Mutating an antibody Fv against the nitrite reductase small subunit

The target was the small subunit of nitrite reductase (NAD(P)H) from Gammaproteobacteria.

Target sequence: MSQLTSNDGQPNWVKVADKSQLFPNTGVCALVNQQQIAIFWDQHKDQLFAVSNYCPFSKANVLSRGLIGDYQGQSMLAAPTYKQRFNLETGECFDDEHVSIAVYPIKESNGEILIAA

Starting Fv, numbered sequentially along each chain: VH: EVQLVQSGAEVKKPGASVKVSCKASGYGSSGPYSHWVRQAPGQGLEWIGGIITITGNTKYRQKFQGRVTMTADTSTSTVYMELSSLRSEDTAVYYCARRREDRYRVVTSPSFAVWGQGTLVTVSS VL: DVQVTQSPSSLSASVGDRVTITCRSSQSVLSEYGINVLSWYLHKPGKAPQLLIYEASKRESGVPDRFSGSGSGTDFTLTISSLQPEDFATYYCMQSLDDPRTFGQGTKVEIK

Co-folded model of the target and the binder:
Amino acid sequence: MSQLTSNDGQPNWVKVADKSQLFPNTGVCALVNQQQIAIFWDQHKDQLFAVSNYCPFSKANVLSRGLIGDYQGQSMLAAPTYKQRFNLETGECFDDEHVSIAVYPIKESNGEILIAA
Amino acid sequence: EVQLVQSGAEVKKPGASVKVSCKASGYGSSGPYSHWVRQAPGQGLEWIGGIITITGNTKYRQKFQGRVTMTADTSTSTVYMELSSLRSEDTAVYYCARRREDRYRVVTSPSFAVWGQGTLVTVSS
Amino acid sequence: DVQVTQSPSSLSASVGDRVTITCRSSQSVLSEYGINVLSWYLHKPGKAPQLLIYEASKRESGVPDRFSGSGSGTDFTLTISSLQPEDFATYYCMQSLDDPRTFGQGTKVEIK
């Protein structure tokens, strides 16, 4: 069961990887509190994104295999197979209003990748 | 959290057009979906249509098809609704609305959690 | 188009009363993802509508716990467990599974 906060109300940051385990613009998947989370490092923007690995269109944990890009200034993830597009900051789908994916706080601290899930 | 601020009240003659603006600000202001709802005096709420702001793709309720045009300017986080060939029955308060950003869920309901303050459009001879 | 019908059209009640409003959709609003895409709104003259309940039963943030929603498929209920003076308003349900999005005709709640 995941914890988003500690007893004092602070987010519970969980180390999921070293920065060296990430590949530029290529997703990796981590298991965080029983949740599969896809992690992306946009090297050009030097930004990290963490989203659910579950794609509601394909009904499978595949989003770490998606491709990231830019759509009119917004960071975007294209799902494998059917190419539905998600905003990496918000999880909103550009192709279906009824669909979004979870996004998670993520940061790098001292070469470590931390997620609050 | 996103806030929506609409343009001011308008008085128009029959046959004219009106263009109402809705500017989004705050967290989630770049969200891709925006909708318009109106309420005529003594009537209920009525959905007019919606726009996917980044693509410009629109859907309109059939009764407005051909008279309504929705557009978006993503650089200013502003959407517009233009209603032409105005009739007296178009007198109403016009609202823009959108969902709240819904983190930590795979699928979300497109409910209208955030509303503009409303714009009164009066059509009179 | 999905027709949404509310009952009653109006009611009078006293502070402290339990109020129940029903909403019936001509088609199921249960999505392929298992979500009832139906929401409830409060609307007062001169103010924007306010979301109370989304996904049929989930309370929007900041909404008092006296408001609750229930139902599935085609039949839905909004309950106000103990009516307060500020609850005098018109209430609407809306389905947003299919376009056009459609509201019920409204239920005006008047306080005796």

All structures and effects on binding described here came from computation, and none was measured.

The first design combined VH V106N in CDR-H3 with VL R101Y in CDR-L3. In the starting Fv, VH Val106 shared a backbone hydrogen bond with target Ser100, and VL Arg101 formed a salt bridge with target Glu97. The pair was expected to enhance affinity, and the design became the template for further mutation. VH Asn106 kept the backbone bond and added hydrogen bonds to target Ser52 and the Ala102 backbone, while VL Tyr101 hydrogen-bonded to target Glu97. The amide probably suited its polar neighbors, although either mutation could have been responsible.

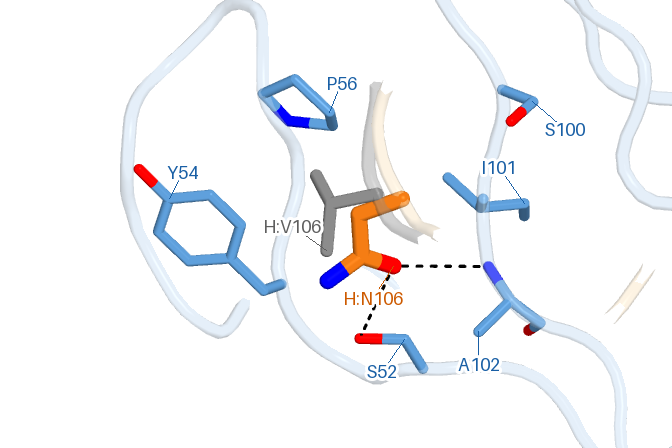
VH V106N near target Ser52, Ser100 and Ala102, with the old side chain gray, the new one orange and target residues blue. These views use one predicted model apiece and draw its polar contacts as dashes; the text goes by what most predictions agree on, which may be fewer bonds.

VH S30L and VL V37Q altered a CDR-H1 serine that grazed target Gln74 and a CDR-L1 valine that rested against target His98. Affinity was expected to fall, so the template was kept. VH Leu30 found no stable partner, and VL Gln37 still lay against target His98. Leaving a hydrophobic leucine unburied may have been the cost.

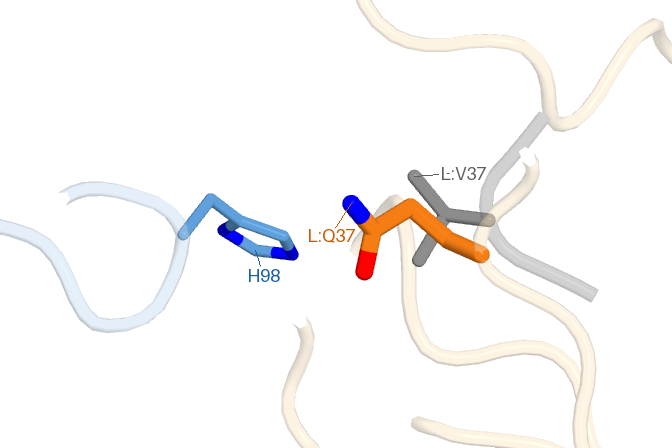
VL V37Q beside target His98.

Next came VH T55W and VH N106M. VH Thr55, in CDR-H2, brushed target Tyr71 and Arg85, while VH Asn106 bonded to target Ser52, Ser100 and Ala102. Predicted affinity hardly moved, and neither mutation was retained. VH Trp55 lay against target Tyr71, Met76, Arg85 and Phe94, and VH Met106 against target Ser52, Tyr54, Ile101 and Ala102. The added packing may have offset the loss of the amide's hydrogen bonds.

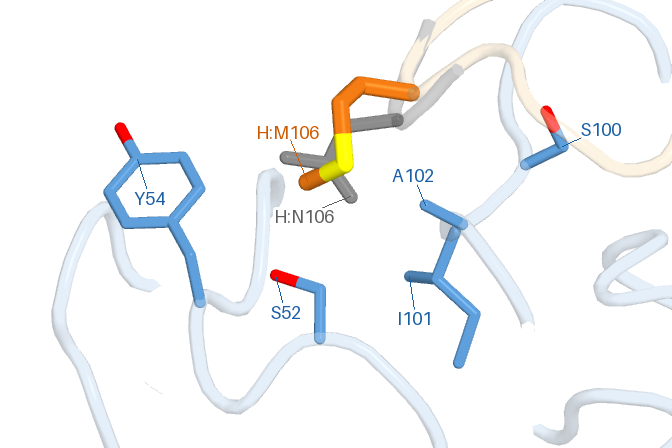
VH N106M among target Ser52, Tyr54, Ile101 and Ala102.

VH R103S was paired with VL Y33D. VH Arg103, in CDR-H3, met target Val103 through packing and a backbone hydrogen bond, and VL Tyr33, in CDR-L1, covered target Val99. These mutations were expected to reduce affinity and were dropped. VH Ser103 only skimmed target Thr90 and Val103, and VL Asp33 made no lasting contact. Short polar side chains probably covered the target's valines poorly.

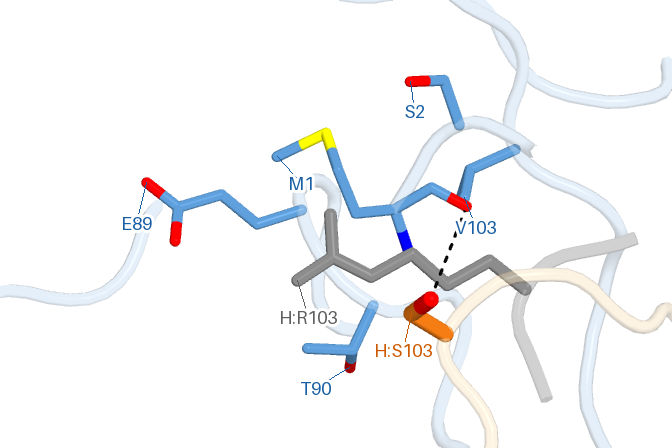
VH R103S near target Glu89, Thr90 and Val103.

The fifth design carried VH Y33R and VL V37S. VH Tyr33, in CDR-H1, leaned on target Glu97 and hydrogen-bonded to the target backbone at Cys93, Asp96 and Glu97; VL Val37 touched target His98. With a reduction in affinity expected, the template stood. VH Arg33 stayed against target Glu97 but bonded to the Phe94 backbone instead, and VL Ser37 scarcely reached target His98. A flexible arginine may have been a poor substitute for the ring.

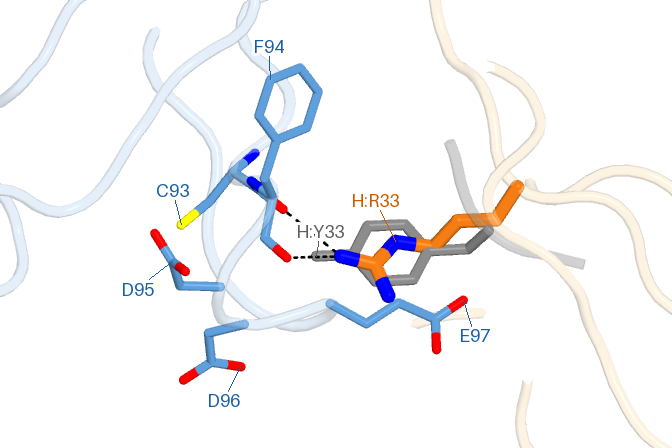
VH Y33R beside target Cys93 through Glu97.

VH I54V and VH R103Y followed. VH Ile54, in CDR-H2, contacted target Tyr71, Gln74 and Phe94, and VH Arg103 adjoined target Val103. The combination was expected to reduce affinity and was set aside. VH Val54 lost the contact with target Gln74 and a backbone hydrogen bond to Tyr71, whereas VH Tyr103 kept its contacts with target Val103 and reached Thr90. Either the smaller valine or the loss of arginine could have mattered.

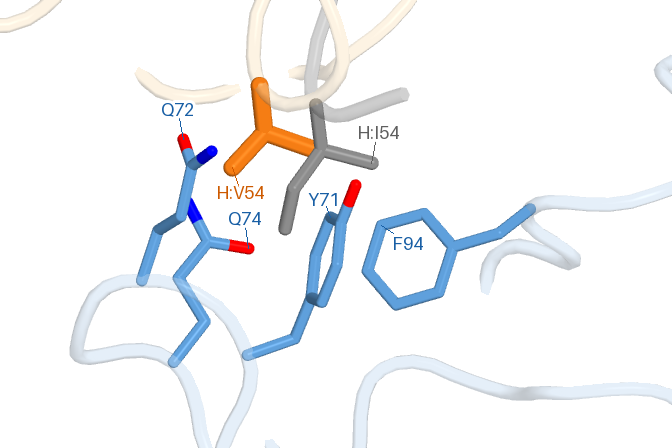
VH I54V with target Tyr71, Gln72, Gln74 and Phe94.

VH P32L and VH E101I replaced a CDR-H1 proline lying against target Glu92 and a CDR-H3 glutamate lying against target Thr90. Together they were expected to enhance affinity, and this design became the template. VH Leu32 spanned target Asn87, Glu92 and Phe94, and its backbone hydrogen-bonded to Glu92. VH Ile101 contacted target Thr90 and Glu92. Leucine supplies a backbone NH that proline lacks, and isoleucine removed a negative charge near an acidic surface, so both plausibly helped.

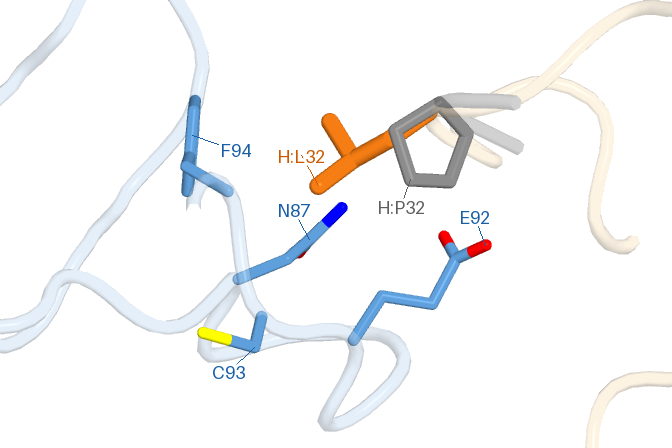
VH P32L near target Asn87, Glu92 and Phe94.

The eighth design joined VH Y33F to VL V37S. In the new template, VH Tyr33 bonded to the backbone of target Cys93 and touched Glu97, while VL Val37 still met target His98. No appreciable change in affinity was expected, and the template remained. VH Phe33 lost the hydrogen bond but sat against target Glu92 and Glu97, and VL Ser37 again made only slight contact. Because VL V37S had also accompanied VH Y33R, the comparison suggested, albeit across different templates, that the ring mattered more than its hydroxyl.

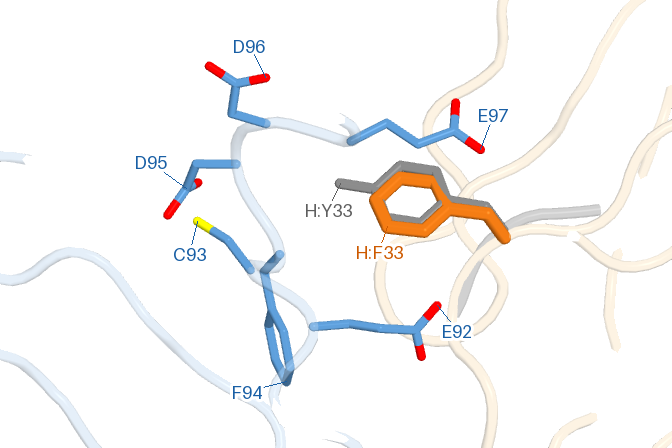
VH Y33F beside target Glu92, Cys93 and Glu97.

VH I54V was then combined with VH T108V. VH Ile54 touched target Tyr71 and Phe94, and VH Thr108, in CDR-H3, ran along target His98, Val99 and Ser100, with a backbone bond to His98. Affinity was expected to stay about level, so neither was adopted. VH Val54 also reached target Gln72 and Gln74, but VH Val108 made only glancing contacts. A gain at one site may have balanced a loss at the other.

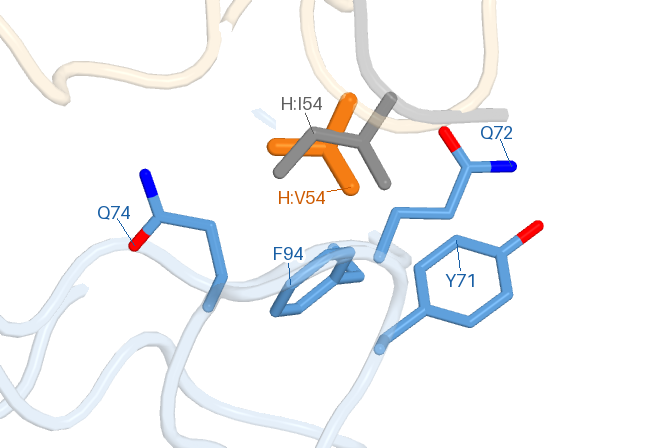
VH I54V among target Tyr71, Gln72, Gln74 and Phe94.

Another design paired VH I54V with VH R99K in CDR-H3. VH Ile54 lay against target Tyr71 and Phe94, and VH Arg99 against target Glu97. Enhanced affinity was expected, and both mutations entered the template. VH Lys99 formed a salt bridge with target Glu92, as arginine had in the starting Fv but not in the preceding template. VH Val54 added contact with target Gln74 and a backbone bond to Gln72. Since VH I54V had brought no predicted gain with other partners, lysine was the likelier contributor, though it was never tested alone.

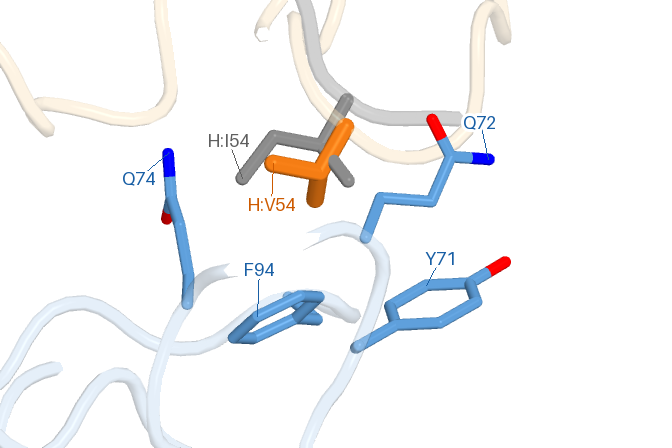
VH I54V facing target Tyr71, Gln72, Gln74 and Phe94.

VH H35P and VH I101K changed a CDR-H1 histidine that hydrogen-bonded to target Glu97 and the isoleucine resting on target Thr90. They were expected to reduce affinity greatly and were discarded. VH Pro35 had no stable target contact, VH Lys101 merely brushed target Thr90 and Glu92, and VH Ser30 lost its hydrogen bonds to the target. Proline may have distorted CDR-H1 as well as removing a bond, but its effect could not be separated from that of lysine.

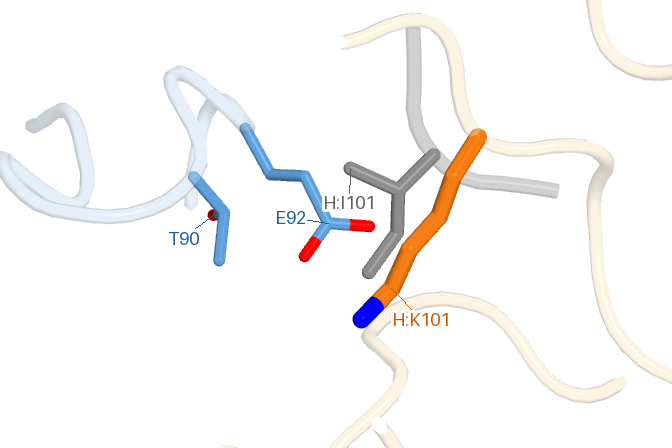
VH I101K near target Thr90 and Glu92.

The twelfth design introduced VH S30H and VH Y104W. VH Ser30 now hydrogen-bonded to target Gln74, Asn87 and Glu89, and VH Tyr104, in CDR-H3, lay across target Val103, Tyr104 and Pro105. Expected affinity declined, leaving the template unchanged. VH His30 kept the bonds to target Asn87 and Glu89, while VH Trp104 exchanged target Val103 for Leu4. VH residues 105 to 107 lost hydrogen bonds to the target, suggesting that the larger ring had shifted the loop.

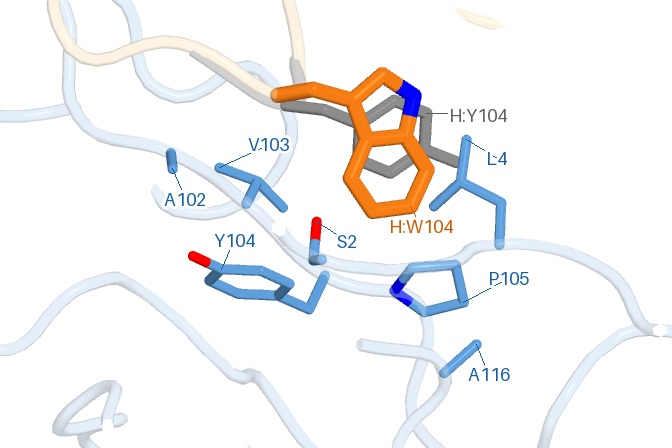
VH Y104W with target Leu4, Val103, Tyr104 and Pro105.

VH I52L was tested with VH R105I. VH Ile52, in CDR-H2, grazed target Phe94, and the backbone of VH Arg105, in CDR-H3, bonded to target Ser100 and Ala102. This pair was expected to reduce affinity and was not kept. VH Leu52 remained marginal, VH Ile105 lost the bond to target Ser100, and VH Arg103 lost its backbone bond to target Val103. A beta-branched residue may have disturbed the alignment of CDR-H3.

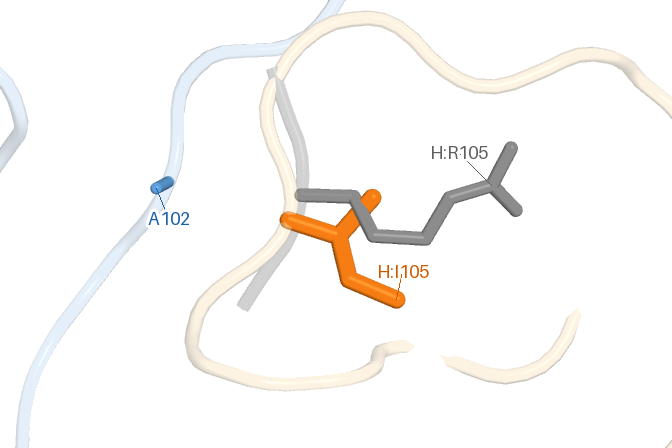
VH R105I beside target Ala102.

VH T53S and VH R103P replaced a CDR-H2 threonine with no consistent target contact and the arginine bonded to the backbones of target Glu89 and Val103. The prediction was for reduced affinity, and the template was retained. VH Ser53 likewise found no partner, and VH Pro103 kept the bond to target Val103 but not to Glu89. Every design replacing VH Arg103 had fared worse, hinting that its long cationic side chain was useful, although each carried a second mutation.

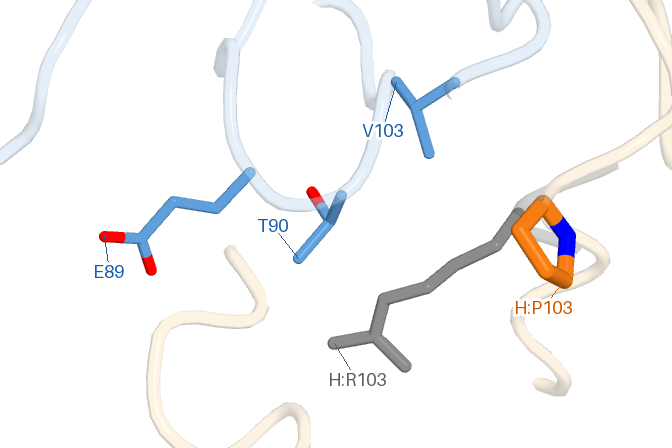
VH R103P near target Glu89, Thr90 and Val103.

VH H35Y came with VH V107Y. VH His35 hydrogen-bonded to target Glu97, and VH Val107, in CDR-H3, bonded through its backbone to target Ser100. The mutations were expected to leave affinity much the same and were not carried forward. VH Tyr35 preserved a hydrogen bond to target Glu97, while VH Tyr107 traded its bond for contact with target Pro56. Unlike proline, tyrosine could apparently take over the histidine's role.

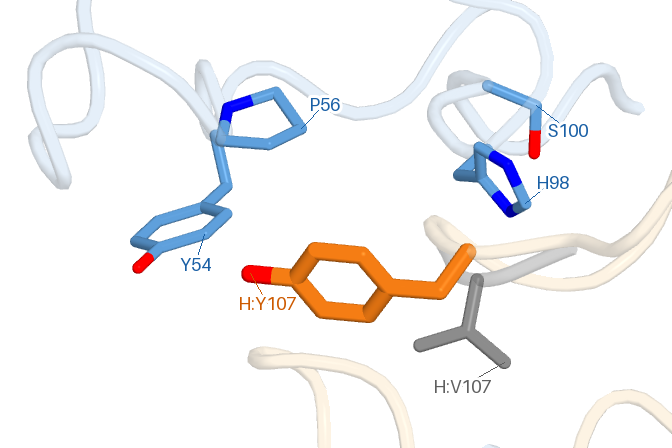
VH V107Y among target Tyr54, Pro56, His98 and Ser100.

VH K99T and VL S96G altered the lysine paired with target Glu92 and a CDR-L3 serine that lightly touched target His98. They were expected to reduce affinity, so the template stayed. VH Thr99 hydrogen-bonded to target Glu97, and the VL Gly96 backbone to target His98. These bonds probably did not compensate for the lost salt bridge and for contacts lost elsewhere in VH.

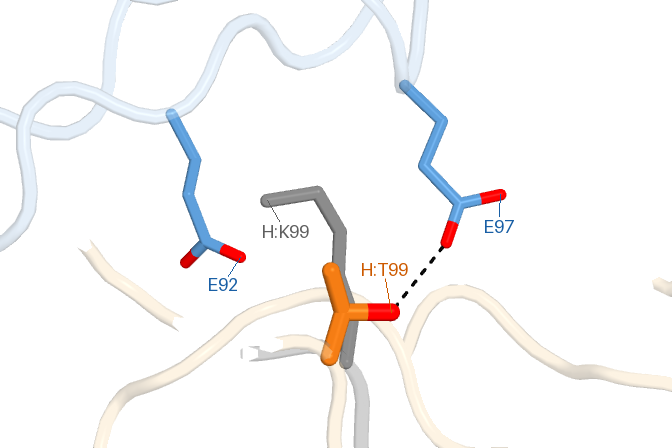
VH K99T near target Glu92 and Glu97.

The best design overall was the tenth, carrying VH P32L, I54V, R99K, E101I and V106N with VL R101Y. Together these were expected to enhance affinity greatly over the starting Fv, although the interface was predicted with only moderate confidence.

Final sequence: VH: EVQLVQSGAEVKKPGASVKVSCKASGYGSSGLYSHWVRQAPGQGLEWIGGIITVTGNTKYRQKFQGRVTMTADTSTSTVYMELSSLRSEDTAVYYCARKRIDRYRNVTSPSFAVWGQGTLVTVSS VL: DVQVTQSPSSLSASVGDRVTITCRSSQSVLSEYGINVLSWYLHKPGKAPQLLIYEASKRESGVPDRFSGSGSGTDFTLTISSLQPEDFATYYCMQSLDDPYTFGQGTKVEIK

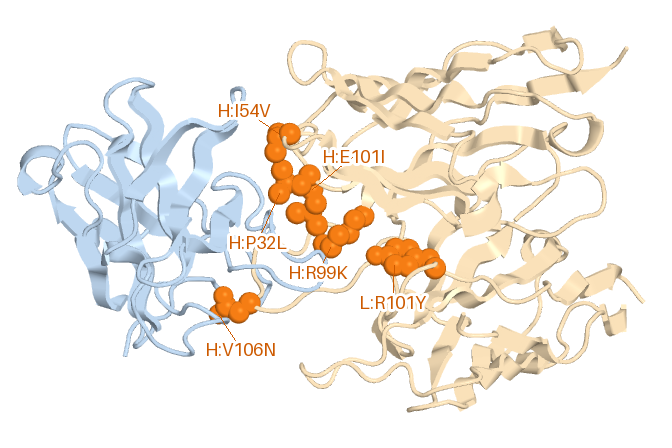
The final complex, with the target pale blue, the Fv pale orange and side chains differing from the start as orange spheres.

The predictions favored a binder that met the target's acidic Glu92 and Glu97 with positive charges and hydrogen-bond donors: lysine at VH 59 and 99, histidine or tyrosine at VH 35, and tyrosine at VL 101. They also favored an aromatic ring at VH 33 and aliphatic side chains at VH 32, 54 and 101, covering target Tyr71, Thr90 and Phe94. Along target His98 to Pro105, the preferred CDR-H3 combined packing with backbone hydrogen bonds and carried VH Arg103, Tyr104, Arg105 and Asn106, while VL Tyr33 and Val37 covered target Val99 and His98.

With the caution that mutations were always tested in pairs, the predictions argued most strongly against proline at VH 35 together with lysine at VH 101. They also disfavored larger residues at VH 30 or 104, charged replacements for the ring at VH 33 or VL 33, and removal of the basic side chains at VH 99, 103 or 105.